# Redesigning a three-helix minibinder against V-type proton ATPase subunit E 1

The target here is V-type proton ATPase subunit E 1, part of the stalk that helps hold the proton pump together. Everything below, structures and binding changes alike, comes from a computational model, not from measurements.

Target sequence: MALSDADVQKQIKHMMAFIEQEANEKAEEIDAKAEEEFNIEKGRLVQTQRLKIMEYYEKKEKQIEQQKKIQMSNLMNQARLKVLRARDDLITDLLNEAKQRLSKVVKDTTRYQVLLDGLVLQGLYQLLEPRMIVRCRKQDFPLVKAAVQKAIPMYKIATKNDVDVQIDQESYLPEDIAGGVEIYNGDRKIKVSNTLESRLDLIAQQMMPEVRGALFGANANRKFLD

The starting binder is an 89-residue minibinder with three helices.

Starting design: DDAMSIFSKVFKMFSPYFQNGDDPLFMLFLDISIIFLEVVLEKFKKLLKDDGDGDGDSRREIREVIFALTIIRRWFRRIRRIIRRRRRR

The two are predicted to dock like this:
Amino acid sequence: MALSDADVQKQIKHMMAFIEQEANEKAEEIDAKAEEEFNIEKGRLVQTQRLKIMEYYEKKEKQIEQQKKIQMSNLMNQARLKVLRARDDLITDLLNEAKQRLSKVVKDTTRYQVLLDGLVLQGLYQLLEPRMIVRCRKQDFPLVKAAVQKAIPMYKIATKNDVDVQIDQESYLPEDIAGGVEIYNGDRKIKVSNTLESRLDLIAQQMMPEVRGALFGANANRKFLD
Amino acid sequence: DDAMSIFSKVFKMFSPYFQNGDDPLFMLFLDISIIFLEVVLEKFKKLLKDDGDGDGDSRREIREVIFALTIIRRWFRRIRRIIRRRRRR
């Protein structure tokens, strides 16, 4: 059981090599674990940041989409208002063109005299005042004077009342109207408008729901919203 | 239906005048109504011509209104012609 000094040194050298190898293998194992743990933690941090970035952009996308819905609603409301204004402008243009054509009604002086006779008399019956004032165009004065002279006896017979009818020579109706008369009571507080333009307006007002329905209808919004 | 609604409205407007067909105000009503219908028909016919690529239902509705208003205008013109012939006699 006695080992030589050479045998002891040889065994010590083998033991030192074994220990160094085991130490190197342990160091490599520790380095591999540290790298693995680093990579796992790095992956978790990157994934967490990706999720935060995705959540941020998802919120921004929802905000932009909601803003687009609001802007679209506002644009549709503005377009609807423009359509409603265009409809009103069309009706106004229609009535103005009809008013310009009213001169055709008064072309024949004989027929216009008969018309004025009726307009004056109807105005007198509508007011039923003891004193009335008739306004007309300056150019119509002779015809209206004749109409009033005819109307007074007819009014007296129909109502059994006397009437004082005068024609206003200080304030004529505008010469650019198509014709007709305006009739006032003595105090000028009550007016009957029997101009051709006022009669057109009455007819248009009664027919306007049908004209609007025909022009715009329940489906007119689909036509204008193209 | 739109044509029948228009006829019903026009009939109600005429009703006070049917008892006195020689009334000068009835002749005024006819003359002004004919002018109004002429302007309305011109606008509808222009709309139909310009809307050649339009919705088929919209074009049909416009045609139905043009038809109804044309009939009403012809009726008013005929009544006016009859009354004018009576006055010449």
């Amino acid at each position: 059981m006695a080992l030589s000094d050479a045998d002891v040194q040889k065994q010590i050298k083998h033991m030192m090599a074994f220990i160094e190898q085991e130490a190197n293998e342990k160091a490599e194992e520790i380095d591999a674990k540290a790298e693995e743990e680093f990579n796992i933690e790095k992956g978790r941090l990157v994934q967490t940041q990706r999720l935060k970035i995705m959540e941020y952009y998802e919120k921004k996308e929802k905000q932009i989409e909601q803003q687009k819905k609001i802007q679209m609603s506002n644009l549709m409301n503005q377009a609807r208002l423009k359509v409603l204004r265009a409809r009103d402008d069309l009706i106004t243009d229609l009535l103005n063109e009809a008013k310009q054509r009213l001169s055709k009604v008064v072309k024949d002086t004989t027929r216009y005299q008969v018309l004025l006779d009726g307009l004056v008399l109807q105005g007198l019956y509508q007011l039923l005042e003891p004193r009335m004032i008739v306004r007309c165009r300056k150019q119509d004065f002779p015809l209206v004077k004749a109409a009033v002279q005819k109307a007074i006896p007819m009014y007296k017979i129909a109502t059994k009342n006397d009437v004082d009818v005068q024609i206003d020579q200080e304030s004529y109706l505008p010469e650019d109207i198509a014709g007709g008369v305006e009739i006032y009571n003595g105090d000028r507080k009550i007016k009957v408008s029997n101009t051709l333009e006022s009669r057109l307006d009455l007819i248009a007002q009664q027919m306007m729901p049908e004209v609007r329905g025909a022009l715009f209808g329940a489906n007119a919004n689909r036509k204008f919203l193209d | 239906d739109d044509a029948m609604s228009i006829f019903s409205k026009v009939f109600k407007m005429f009703s006070p005048y049917f008892q006195n067909g020689d009334d000068p105000l009835f002749m005024l009503f006819l003359d002004i109504s004919i002018i109004f219908l002429e302007v309305v028909l011109e606008k509808f016919k222009k709309l139909l011509k310009d809307d050649g690529d339009g919705d088929g239902d919209s074009r049909r509705e416009i045609r139905e209104v043009i038809f109804a208003l044309t009939i009403i205008r012809r009726w008013f013109r005929r009544i006016r012609r009859i009354i004018r012939r009576r006055r010449r006699r």

In the modelled complex it lies against two stretches of the target, roughly L94 to Q122 and L196 to L215. Helix 2 does most of the work. Its L25, L28, I32, I35, F36 and F44 cover greasy target residues such as L102, L119, I203 and L215, while D31 pairs with the target's R111 and E42 with R101. Helix 1 adds I6, K9 and M13 near the target's Q206, M207 and E210. Helix 3 mostly sits further off, with V65 against A214.

Each trial below alters the best design so far, which I call the template.

## 1. E61R

What happens to predicted binding with E61R is that it goes up, so this change joins the template. Position 61 is on helix 3, where the original E61 has no steady contact with the target. R61 reaches far enough to graze the target's G213 and A214, and elsewhere the binder's F36 lets go of L94. The change swaps a negative charge for a longer, positive side chain. That extra reach may help, but such light contacts don't fully explain the gain.

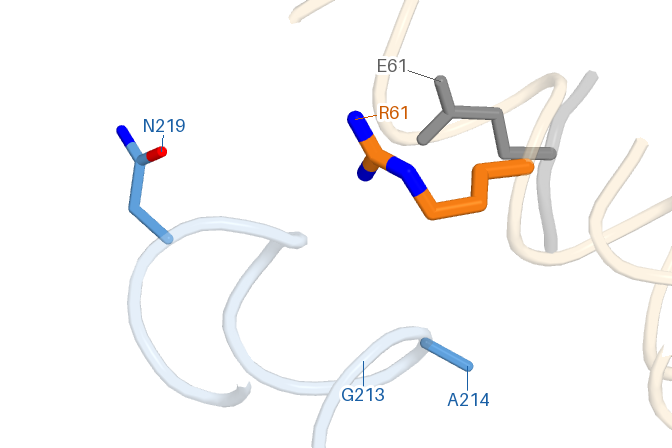
Close-up of E61R, with the old side chain in gray, the new one in orange and the target's G213, A214 and N219 in blue. Here and below, any dashes link polar atoms that lie close in one sampled model; the description keeps to bonds found in a majority of the models.

## 2. D2E and P24E

Introduced into the template together, D2E and P24E produce a predicted gain in binding to the target, and both are kept. E2, on helix 1, has no steady contact, just like D2 before it. P24, at the start of helix 2, rests on the target's V114. E24 keeps that contact, adds L115 and forms a salt bridge with R111. A negative side chain beside a target arginine is a likely source of the gain, though the two changes aren't tested apart. Helix 1 also resettles a little, with V10 now meeting M207 and F14 meeting I203.

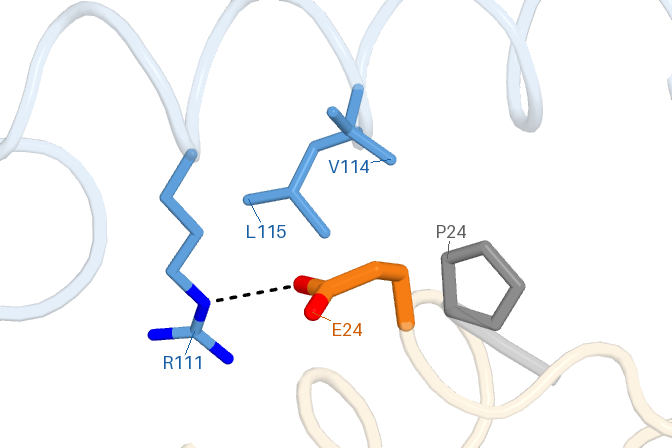
Close-up of P24E, with the target's R111, V114 and L115.

## 3. L25F

In simulations of the complex, the L25F variant is predicted to bind far less favorably than the template, which stays as it was. L25 is on helix 2, tucked against the target's G118 and L119. F25 holds both and picks up Q122 as well, so the local contacts look fuller, not poorer. Away from the site, the binder's Y17 loses its hydrogen bond to R199 and I62 loses A214. My inference is that the bulkier aromatic ring fits poorly here and costs more than its extra contact returns.

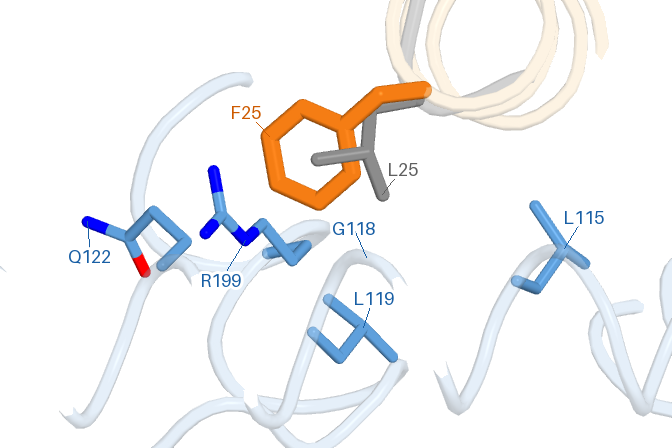
Close-up of L25F, with the target's L115, G118, L119, Q122 and R199.

## 4. L25F and M27L

As long as L25F and M27L are both included, the binder is predicted to underperform the template by a wide margin, so neither is kept. F25 makes the same contacts as in the previous trial: G118, L119 and Q122 of the target. At position 27, also on helix 2, methionine and leucine each only skim R111, so that swap alters little that is visible. The binder's M13 even gains I203. Y17's hydrogen bond isn't among the losses this time, so its loss can't be the whole story of L25F. The size of the ring remains the simplest suspect.

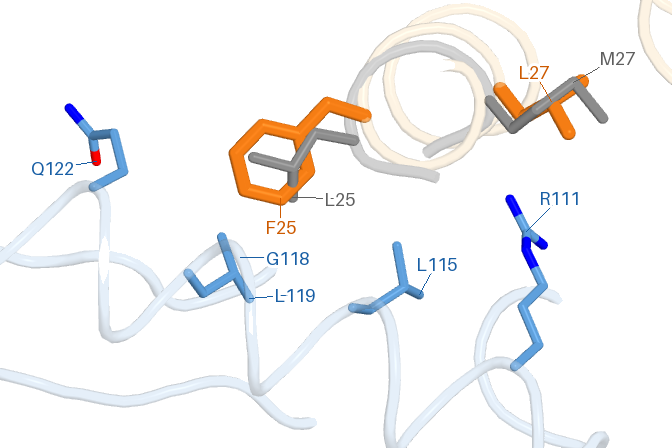
Close-up of L25F and M27L, with the target's R111, L115, G118, L119 and Q122.

## 5. I6D and E38Y

What happens to predicted binding with I6D plus E38Y is that it goes down, and a long way; the template is unchanged. I6, on helix 1, lies against the target's E210, and E38, on helix 2, has a slight contact with R101. With both changes in, the model can't place either new side chain with confidence. D6 would put a negative charge near the negative E210, which plausibly repels it, while Y38 gives up a negative charge near a positive arginine. The pair can't be split into separate costs.

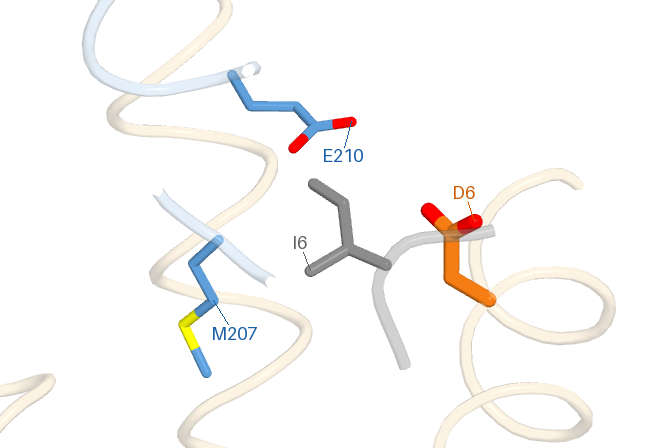
Close-up of I6D laid onto the earlier design's pose, with the target's M207 and E210.

## 6. I35V

Introduced into the template, I35V produces no net change in predicted binding to the target, so it isn't carried forward. I35 sits mid-helix 2 against the target's A98, R101 and L102. V35 holds A98 and R101 but no longer reaches L102. Valine is just one carbon smaller and equally greasy, which probably explains why so little is at stake.

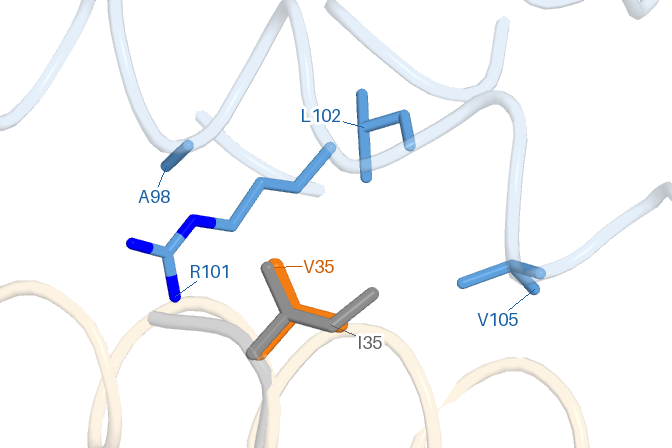
Close-up of I35V, with the target's A98, R101, L102 and V105.

## 7. M13A and F36D

In simulations of the complex, the variant with M13A and F36D is expected to bind far less favorably than the template, and both are dropped. M13, on helix 1, covers the target's L202 and Q206. F36, on helix 2, fills a greasy patch made by L200, A204 and M207. Neither A13 nor D36 gets a confident placement. A charged aspartate is a poor match for that patch, and alanine is much shorter than methionine, so both may contribute; the trial doesn't say how much each costs.

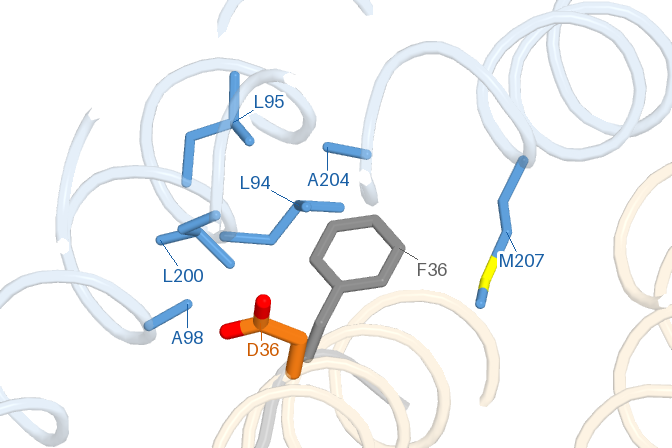
Close-up of F36D laid onto the earlier design's pose, with the target's L94, L95, A98, L200, A204 and M207.

## 8. I62Y

As long as I62Y is included, the binder is expected to track the template closely, and the template stays put. I62 is on helix 3, against the target's A214. Y62 keeps that same contact despite being larger and aromatic. Over on helix 2, the binder's K43 loses its touch on L90, with no visible penalty overall. This spot seems to have room for either side chain.

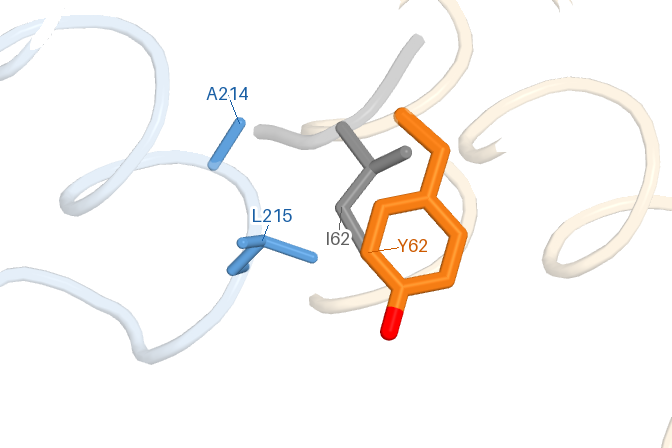
Close-up of I62Y, with the target's A214 and L215.

## 9. D31E and I32V

What happens to predicted binding with D31E and I32V is that it goes down by a large amount, so the template keeps D31 and I32. Both positions are on helix 2. D31 touches the target's V105 and forms a salt bridge with R111; E31 carries the same charge but keeps only V105. I32 covers L102, L196, L200 and I203, and the smaller V32 lets go of L196. The lost salt bridge is a reasonable suspect, but I32V is there too, and several outlying contacts also go, including R61 with G217.

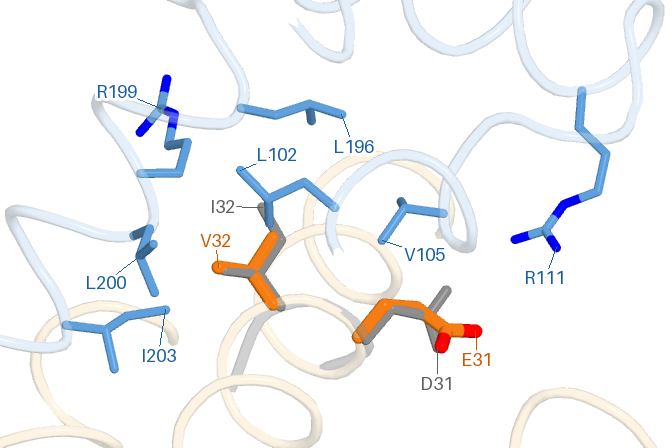
Close-up of I32V and D31E, with the target's L102, V105, R111, L196, R199, L200 and I203.

## 10. I6R and M27W

Introduced into the template, I6R with M27W produces a predicted loss in binding to the target, and neither is kept. On paper the contacts look better. R6 stays against the target's E210 and adds a salt bridge to it, while W27 settles on R111 where M27 only grazed it. Against that, the binder's K43 loses L90 and I62 loses A214, and E2 ends up near the like-charged E210. None of this clearly accounts for the loss, and the trial can't say which change is responsible.

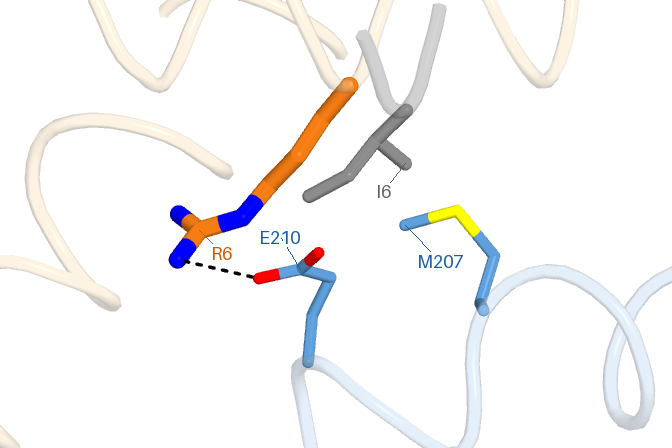
Close-up of I6R, with the target's M207 and E210.

## 11. L37W

In simulations of the complex, the L37W variant is predicted to bind less favorably than the template, which therefore keeps L37. This helix 2 residue lies against the target's M207. W37 holds M207 and adds V211, yet helix 1 gives ground: M13 loses L202 and F14 loses I203. The likely reading is that the large ring takes its space at the expense of its neighbors.

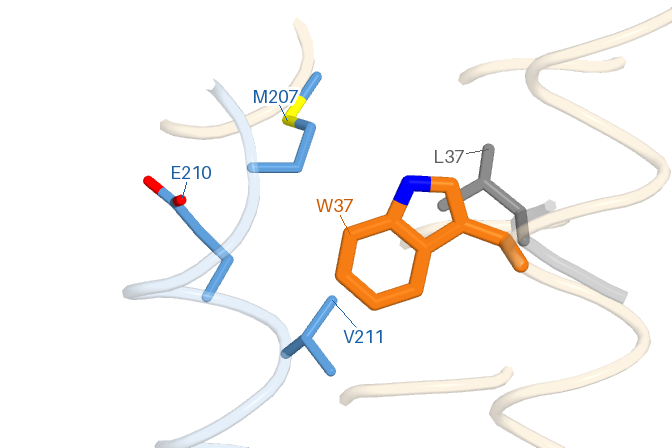
Close-up of L37W, with the target's M207, E210 and V211.

## 12. F44A and L69V

As long as F44A and L69V are included, the binder is predicted to underperform the template, so both are left out. F44, towards the end of helix 2, covers the target's V211, A214 and L215. A44 is left with a faint touch on L215. L69, on helix 3, has no steady contact before or after. Losing a large greasy ring from a greasy patch is the more visible cost, though L69V isn't tested alone.

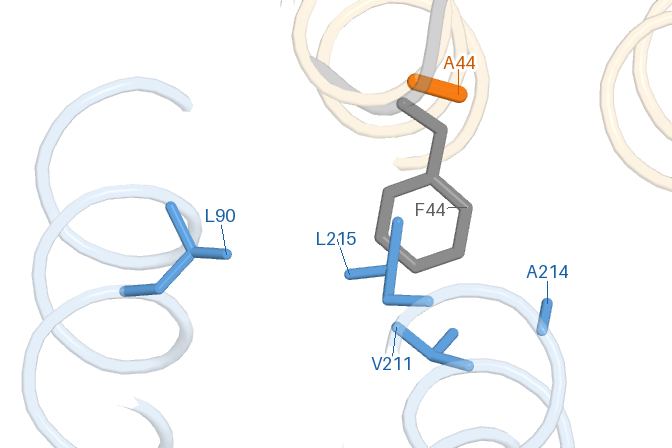
Close-up of F44A, with the target's L90, V211, A214 and L215.

## 13. F29T and K43Q

What happens to predicted binding with F29T and K43Q is that it goes down, and the template holds. Both residues are on helix 2. F29 and T29 each contact the target's I203, but threonine is smaller and more polar. K43 lies along L90 and L94, while the shorter, uncharged Q43 keeps only L94. Weaker greasy cover at I203 may play a part, but the trial leaves the two changes entangled.

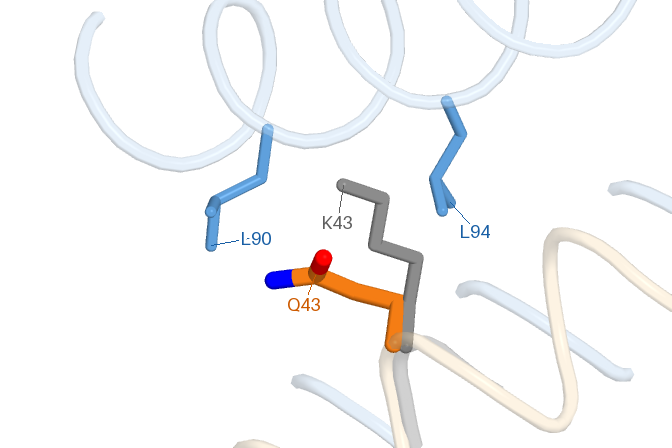
Close-up of K43Q, with the target's L90 and L94.

## 14. K9R and K12R

Introduced into the template, K9R and K12R together produce a predicted gain in binding to the target, and both are carried forward. On helix 1, K9 only lightly meets the target's Q206 and E210. R9 forms a salt bridge with E210 and a hydrogen bond to the backbone of Q206. K12 has no steady contact, and neither does R12. The charge is the same throughout, so arginine's capacity for several hydrogen bonds probably helps at position 9.

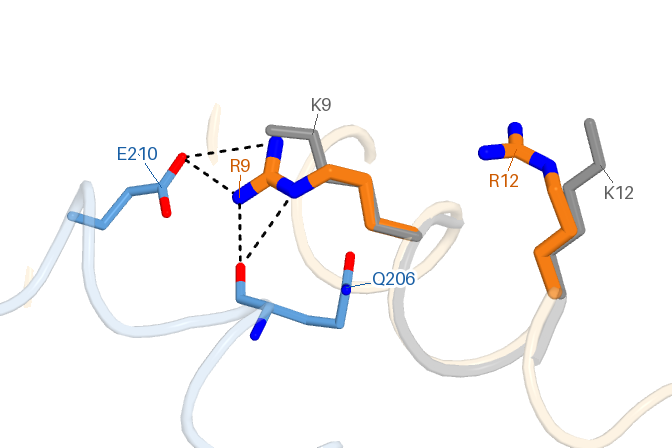
Close-up of K9R and K12R, with the target's Q206 and E210.

## 15. I6L and L25F

In simulations of the complex, the variant with I6L and L25F is predicted to bind far less favorably than the template, so both are rejected. L6 stays against the target's E210 and adds M207. F25 touches L115, G118, L119 and Q122, more than L25 does. Yet the binder's F36 and V40 both lose L94, and E2 loses E210. L25F also brings a large predicted loss when made alone, so it is the likelier culprit; I6L remains unjudged.

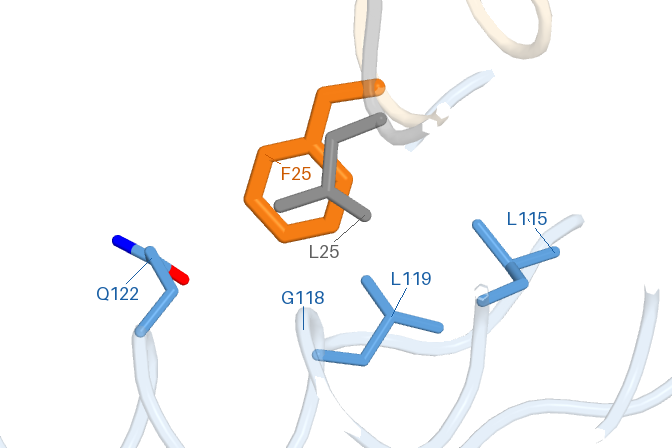
Close-up of L25F, with the target's L115, G118, L119 and Q122.

## The final design and what this target wants

The best design is the template from trial 14, carrying D2E, K9R, K12R, P24E and E61R. It is predicted to bind far better than the start.

Final design: DEAMSIFSRVFRMFSPYFQNGDDELFMLFLDISIIFLEVVLEKFKKLLKDDGDGDGDSRRRIREVIFALTIIRRWFRRIRRIIRRRRRR

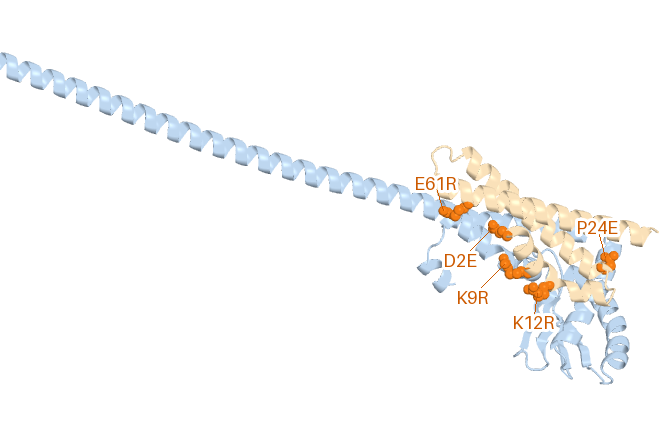
The whole final complex, with the target in pale blue, the binder in pale orange and the side chains that differ from the start as orange spheres.

The predictions favor a greasy helix 2 with charges at its edges. Position 25 wants leucine: phenylalanine does badly in every trial, including alone, despite touching more of the target. Position 37 also prefers leucine to tryptophan. Positions 29, 32, 36 and 44 probably need greasy side chains that fill their space, though the evidence for all four comes from paired changes. Positions 35 and 62 are forgiving, accepting valine and tyrosine respectively.

For charge, the predictions favor negative side chains facing the target's R111, with E at 24 and D at 31, and arginine at 9 facing E210. All three rest on paired changes. Arginine at 61 beats glutamate on its own. At position 6, isoleucine is the safe choice, since aspartate, arginine and leucine all appear only in losing pairs.

What to avoid, on these predictions, is extra bulk at positions 25 and 37 added just because it makes more contacts, and probably also a charge set into the greasy patch around L200, A204 and M207.